Scientist: A phenylalanine on a helix, with acidic side chains and a glycine-rich loop for company, marks this site on a DUF7683 domain-containing protein from Vibrio. The binder is a nanobody, and both chains are numbered sequentially, without an antibody scheme.

The target is: MKIVIEKFDKQTELLVSELAIEQEHLDGIAQVLGLKEDDIQFLTSGAGGFDISDAQALDIEKLIDKYFYDPEYDYQLGTAD

The starting nanobody is: QVQLQESGGGLVQAGGSLRLSCTYSGQTSSIDVFGWFRQAPGKERETVATIRVKYDRAQYADAVKGRFTISRDNAKDTVYLEMNSLKPEDTAVYYCASAEKFLGPSGFINWGQGTQVTVSS

Co-folded model of the target and the binder:
């Protein structure tokens, strides 16, 4: 199970891609999203995820030093196999 | 104001099946996520499954993947949890809940009263 940033097309609502998150960034991303211990267990259980706002996506880009944000898409923190 | 009412719980032998229902009413147009949660005696409440309205996307805790199915019938204002291959470890009070945003378990602000599921060995 991997932690990923999921990218959804706003029109079709389909998942179009996943960006894998390295373990070294997980604590920082959790802090950007305001996630607590039970939120992390929720995420790692596979039962759901967290919407990422436009502002949070920009903060995450700075944290991981990688540009991924496109305002034409919706983003979520989630998990993949 | 959103009201949620669970039904369908009961006693079943291991390997059996149950379908839980959760009827929702009130100001439901803002609901984005429905979830099923469970709490066994002496344990913390845990997430079982979620269904997101926006993406029509269901997600499951690892412990129930392949055995449980969450679904929604908007014509009947009802969310279901179909539980198959039940195990004694699935014994718990099951709660239906709803959220307006996909922001983890704390985002679920509307809760039903719960329905008991007991799986005997």
């Amino acid at each position: 199970m991997k932690i990923v940033i999921e990218k959804f097309d706003k029109q079709t609502e389909l998942l179009v891609s996943e960006l894998a998150i390295e373990q070294e960034h997980l604590d920082g991303i959790a802090q950007v999203l305001g996630l607590k211990e039970d939120d992390i267990q929720f995420l790692t259980s596979g039962a759901g995820g967290f919407d990422i706002s436009d502002a949070q996506a920009l903060d995450i880009e700075k944290l991981i030093d990688k540009y991924f944000y496109d305002p034409e898409y919706d983003y979520q923190l989630g998990t993949a196999d | 104001q959103v009201q949620l009412q669970e039904s369908g719980g009961g006693l079943v032998q291991a390997g059996g099946s149950l379908r839980l229902s959760c009827t929702y009413s009130g100001q439901t147009s803002s609901i984005d996520v429905f979830g099923w949660f469970r709490q066994a005696p002496g344990k913390e409440r845990e997430t079982v499954a979620t269904i997101r309205v926006k993406y029509d996307r269901a997600q499951y805790a690892d412990a129930v993947k392949g055995r449980f199915t969450i679904s929604r019938d908007n014509a009947k204002d009802t969310v279901y949890l179909e539980m198959n291959s039940l195990k004694p470890e699935d014994t718990a009070v099951y709660y239906c809940a709803s959220a307006e945003k996909f922001l983890g378990p704390s985002g679920f602000i509307n809760w039903g009263q719960g329905t008991q599921v007991t799986v005997s060995s």

Colleague: That phenylalanine is the target's F42, and the nanobody meets the site mainly with CDR2 and CDR3. All structures and binding changes here are computed, and none is measured.

Scientist: Take R52Y/Q59H, in CDR2. R52 forms a salt bridge with the target's D51, and Q59 rests against its A47 and G48.

Colleague: The pair is expected to hurt badly, leaving no reliable pose. Losing a positive charge beside an aspartate may matter, but the mutations can't be judged separately.

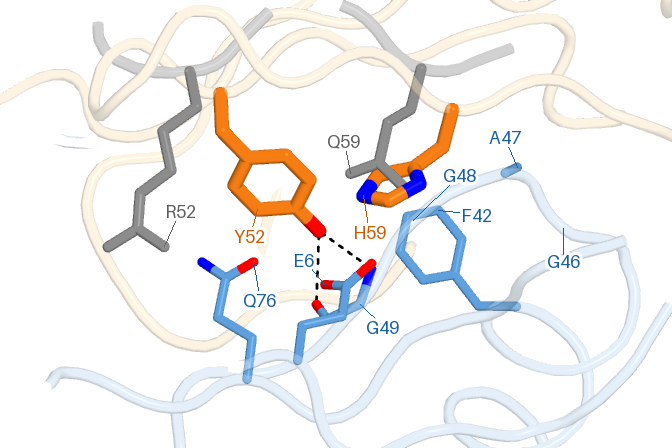
R52Y/Q59H near the target's A47, G48 and Q76, with old side chains gray, new ones orange and target residues blue. Dashes in these pictures mark polar contacts in a single prediction; the description keeps to bonds found in a majority of the models.

Scientist: And Y55F/P105D? Y55, in CDR2, lies against the target's F8 and E13 and hydrogen-bonds to D74. P105, in CDR3, sits on the target's D39 and F42.

Colleague: This is expected to hurt greatly, and the placement becomes uncertain. It removes a hydroxyl and puts an acid near the target's D39; either could be responsible.

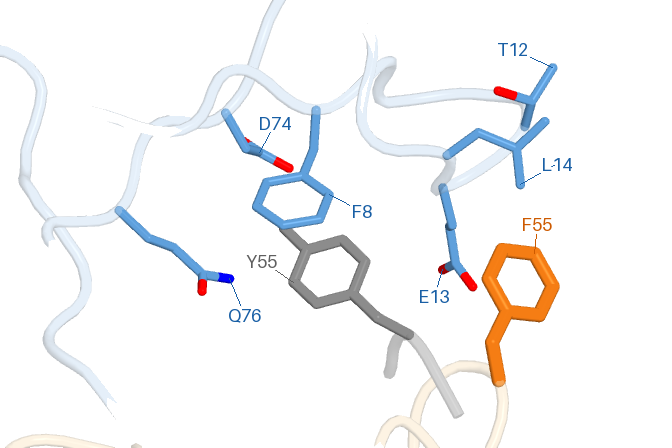
Y55F, laid onto the earlier design's pose, near the target's F8, E13 and D74.

Scientist: What about Y55W alone, at that spot beside the target's F8, E13 and D74?

Colleague: Expect it to hurt severely, with no dependable binding mode. Tryptophan is aromatic too, but its larger ring probably can't reproduce tyrosine's fit and hydrogen bond.

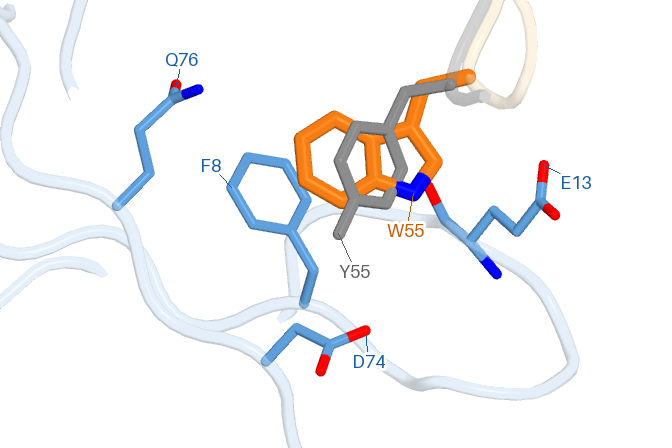
Y55W beside the target's F8, E13, D74 and Q76.

Scientist: Q59T changes the glutamine lying along the target's A47 and G48.

Colleague: It is expected to hurt a great deal, and no convincing complex emerges. A short, branched side chain may fail to reach that loop.

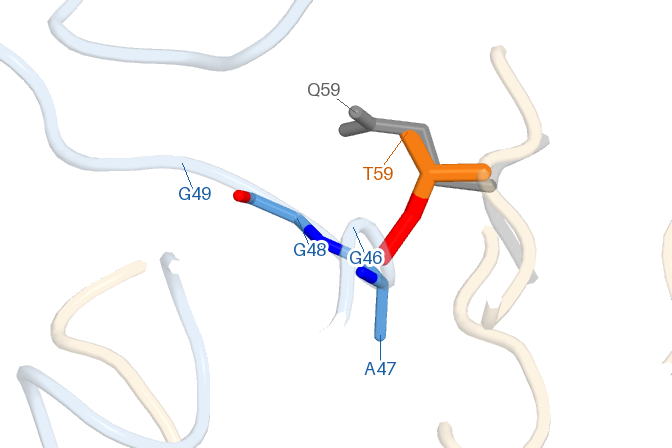
Q59T by the target's loop from G46 to G49.

Scientist: How does S106A fare? That CDR3 serine only grazes the target's D39.

Colleague: It is expected to make no real difference, so the baseline stays. Alanine has no lasting target contact, and the serine apparently contributes little.

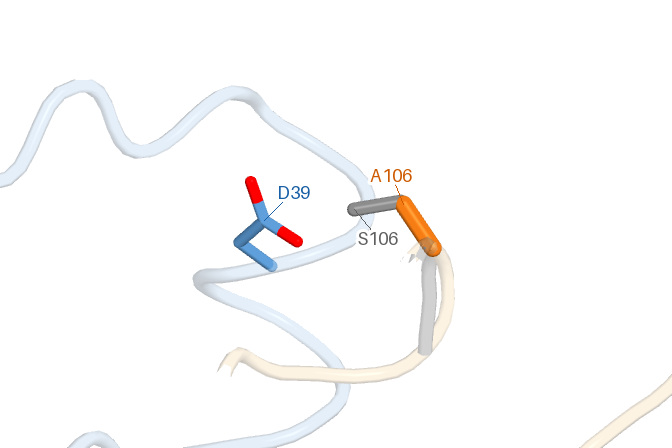
S106A near the target's D39.

Scientist: Consider Y55R, replacing the ring that meets the target's F8, E13 and D74.

Colleague: That is expected to hurt heavily, and the pose is unresolved. Despite the neighboring acids, positive charge seems a poor substitute for tyrosine's shape and hydroxyl.

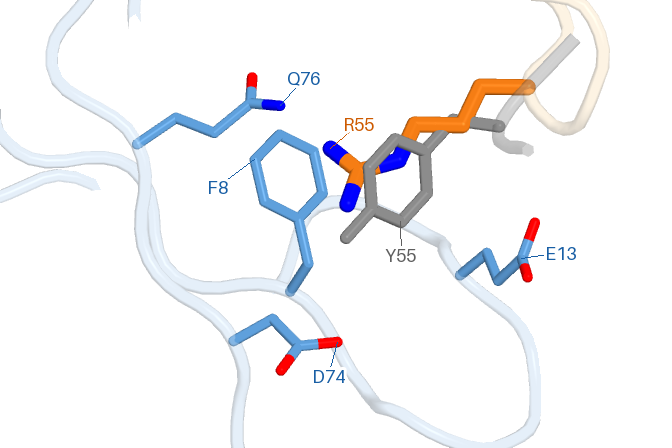
Y55R among the target's F8, E13, D74 and Q76.

Scientist: T50, in CDR2, touches the target's F42 and hydrogen-bonds to its A47 backbone. What does T50L do?

Colleague: Leucine is expected to hurt badly, giving no trustworthy placement. It can't make that hydrogen bond and may be too bulky.

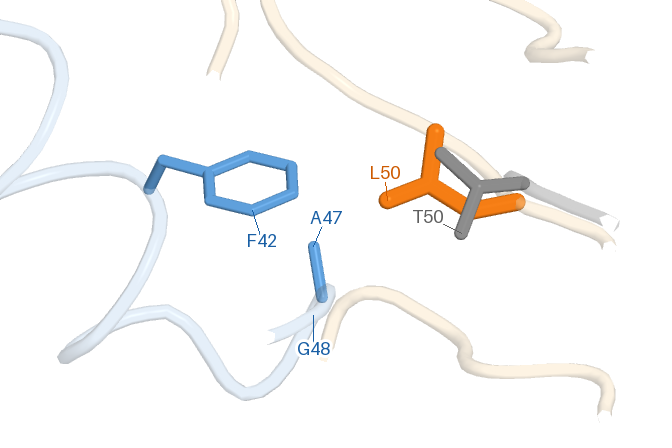
T50L next to the target's F42, A47 and G48.

Scientist: And G104A/P105Q, in CDR3? G104 brushes the target's D39, F42, G49 and F50, while P105 lies against D39 and F42.

Colleague: Together they are expected to hurt greatly, with no settled pose. Glycine and proline both have unusual backbone preferences, so either replacement might reshape the loop.

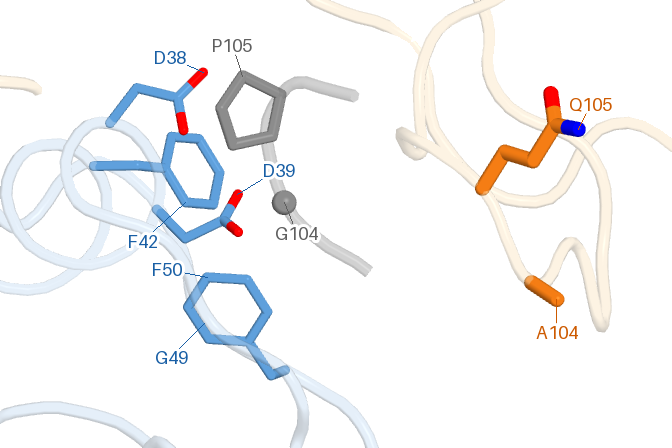
G104A/P105Q, laid onto the earlier design's pose, near the target's D39, F42 and F50.

Scientist: What of T50D, at the threonine that meets the target's F42 and A47 backbone?

Colleague: It is expected to hurt severely, and the docking is unclear. A carboxylate probably dislikes burial against an aromatic ring. With leucine also disfavored, the position seems to need something small, neutral and able to hydrogen-bond.

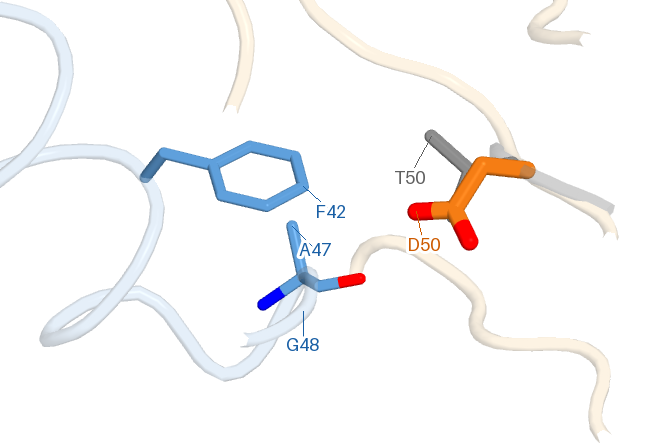
T50D beside the target's F42, A47 and G48.

Scientist: R52D changes the arginine paired with the target's D51.

Colleague: The reversal is expected to hurt. The salt bridge disappears, and D52 hydrogen-bonds to the target's Q76. The nanobody's F102 leaves Q76, gaining contact with F42 and a backbone hydrogen bond to D51. These apparently don't repay the lost charge pairing.

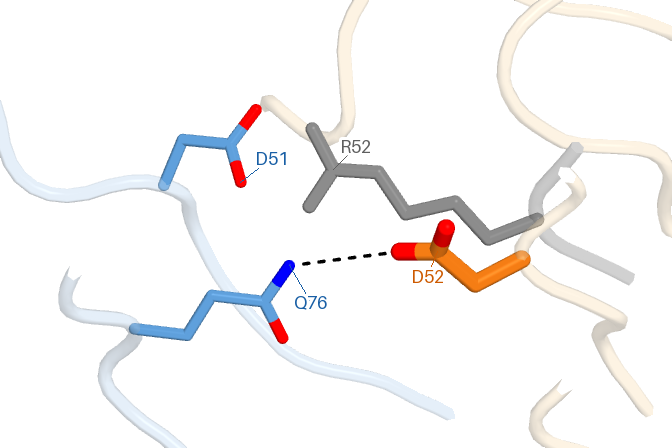
R52D with the target's D51 and Q76.

Scientist: And R52L, at that same partner of the target's D51?

Colleague: Here the mutation is expected to hurt much more, leaving no credible pose. Leucine offers neither arginine's salt bridge nor aspartate's hydrogen bond, which suggests this spot needs polar interactions.

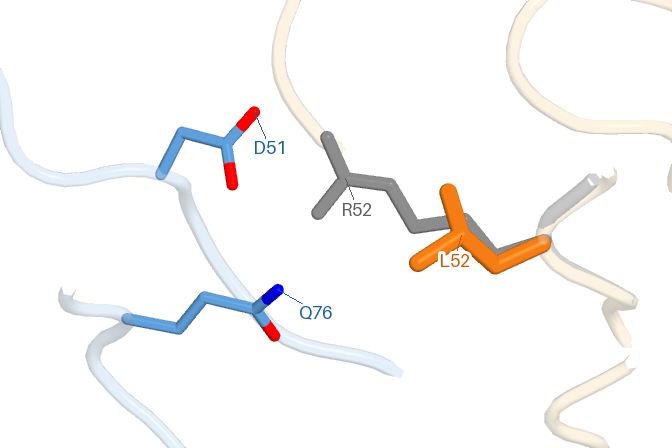
R52L, laid onto the earlier design's pose, near the target's D51 and Q76.

Scientist: R57, in CDR2, makes a salt bridge with the target's E6. How about R57K?

Colleague: Lysine is expected to help, and this mutant becomes the baseline. K57 keeps the bridge and also touches the target's F8. Elsewhere, R52 gains a hydrogen bond to the target's Q76, Q59 gains one to its G48 backbone, and K54 meets its E13. The slimmer side chain may let CDR2 settle closer.

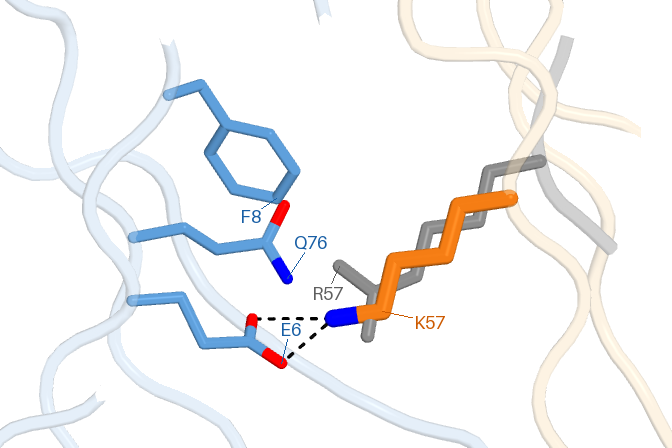
R57K near the target's E6, F8 and Q76.

Scientist: Take K54G/G104L. K54, in CDR2, touches the target's E13 and forms a salt bridge with D74. G104 skims the target's D39, F42, G49 and F50.

Colleague: The combination is expected to hurt badly, and its position on the target is doubtful. A lost salt bridge and a crowded CDR3 are both plausible causes.

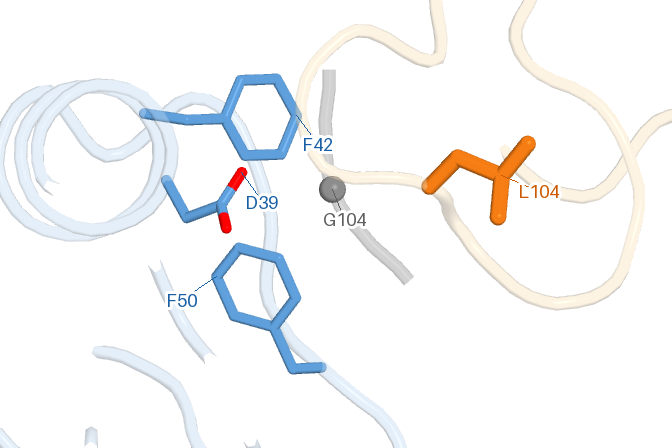
G104L near the target's D39, F42 and F50.

Scientist: What about F102W? This CDR3 ring lies against the target's F42, G48, G49 and Q76, and its backbone hydrogen-bonds to that of D51.

Colleague: It is expected to hurt. W102 keeps that backbone bond, spreads onto the target's F50 and D51 and hydrogen-bonds to the G49 backbone, but loses Q76. That loss may matter, though the contacts don't clearly explain the result.

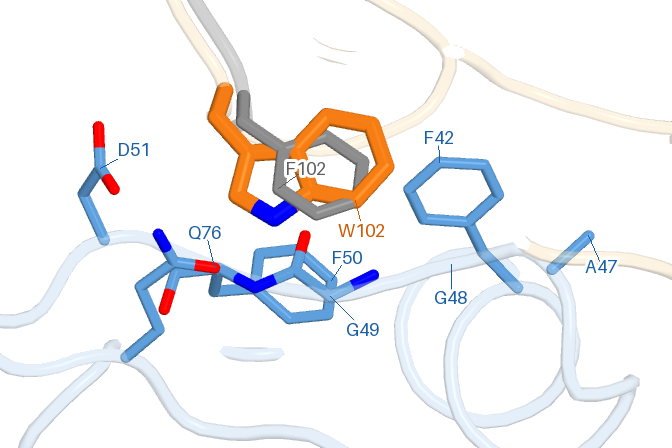
F102W against the target's F42, Q76 and loop from A47 to D51.

Scientist: And F102W/L103N? Besides that phenylalanine, it replaces the neighboring leucine, which rests on the target's D51.

Colleague: This pair is expected to help and joins R57K in the baseline. W102 covers the target's F42 and G48 through D51, keeps the backbone bond and hydrogen-bonds to Q76. N103 only grazes the target's D39 and F50. The nanobody's Y55 gains contact with Q76, while K54 loses E13. Since F102W alone is unfavorable, asparagine makes the difference alongside tryptophan, perhaps by letting the ring reseat. Its effect alone is unknown.

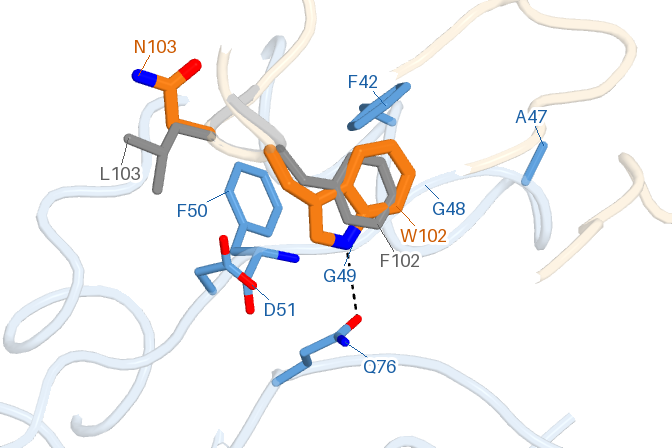
F102W/L103N near the target's F42, F50, D51 and Q76.

Scientist: How does G104A do by itself, where glycine lightly touches the target's D39, F42, G49 and F50?

Colleague: It is expected to hurt greatly. A104 presses against the target's F50, but W102 loses its hydrogen bonds to the D51 backbone and Q76, and P105 loses contact with the target's D38. Even a methyl group seems enough to displace the loop, consistent with the earlier mutants at this position.

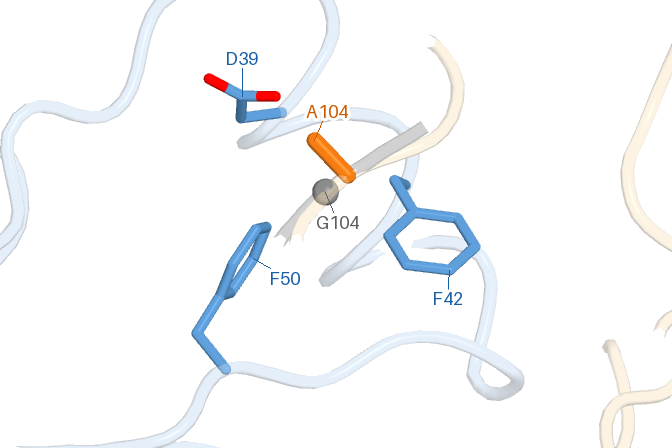
G104A beside the target's D39, F42 and F50.

Scientist: G107A changes a CDR3 glycine with no persistent target contact.

Colleague: That one is expected to help, and it enters the baseline. A107 stays clear of the target too, while K54 regains the target's E13. The contacts hardly explain the gain; alanine might steady the loop.

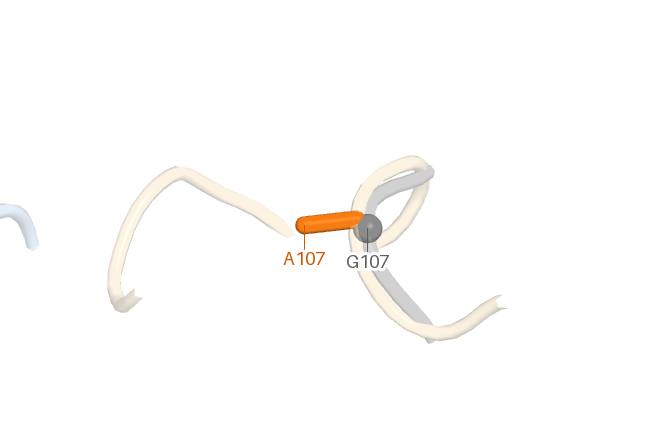
G107A, with no target residue close enough to be drawn.

Scientist: And Q59K? The glutamine now hydrogen-bonds to the target's G46 and G48 backbone and rests against A47.

Colleague: Binding is expected to stay about the same, so Q59 remains. K59 keeps the A47 contact but trades those bonds for a salt bridge with the target's E6. The nanobody's T47 gains contact with A47, and Y55 loses a backbone hydrogen bond to the target's E13. The exchange looks even, and lysine may have the reach that threonine lacks.

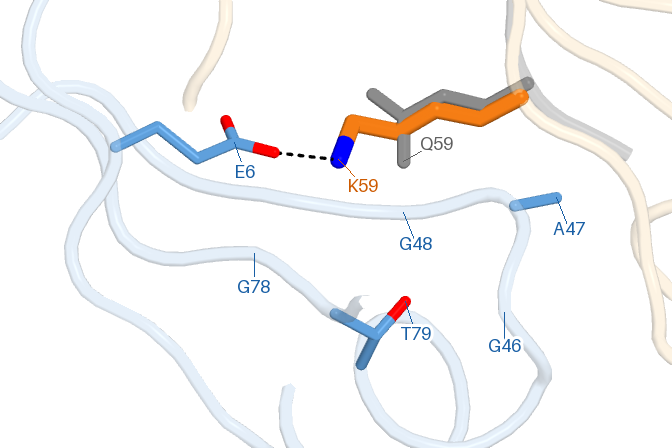
Q59K near the target's E6, G46, A47 and G48.

Scientist: Which design comes out best overall?

Colleague: R57K/F102W/L103N/G107A, which has a confidently modelled interface and is predicted to bind far better than the start.

Its sequence is: QVQLQESGGGLVQAGGSLRLSCTYSGQTSSIDVFGWFRQAPGKERETVATIRVKYDKAQYADAVKGRFTISRDNAKDTVYLEMNSLKPEDTAVYYCASAEKWNGPSAFINWGQGTQVTVSS

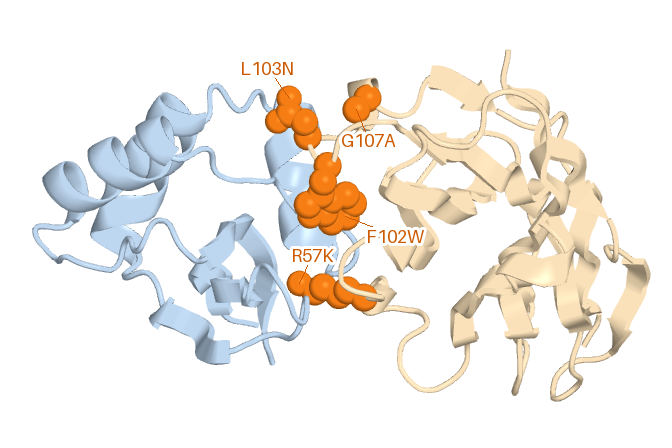
The final complex, with the target pale blue, the nanobody pale orange and side chains that differ from the start as orange spheres.

Scientist: So what does this target want from a binder?

Colleague: The predictions favor positive charges in CDR2 facing the target's acids: R52 at D51, K54 at D74 and K57 at E6, though K54 is never changed alone. They favor tyrosine at 55, against the target's F8 and D74, and small, polar threonine at 50, between its F42 and A47. Position 59 suits a long polar side chain, glutamine or lysine.

In CDR3, they favor tryptophan at 102 over the target's F42 and glycine-rich loop, when paired with asparagine at 103, along with glycine at 104 and alanine at 107. P105 and F108 also cover the target's F42, although neither is tested in isolation.

They disfavor leucine or aspartate at 50 and 52, tryptophan or arginine at 55, threonine at 59, and even a small side chain at 104.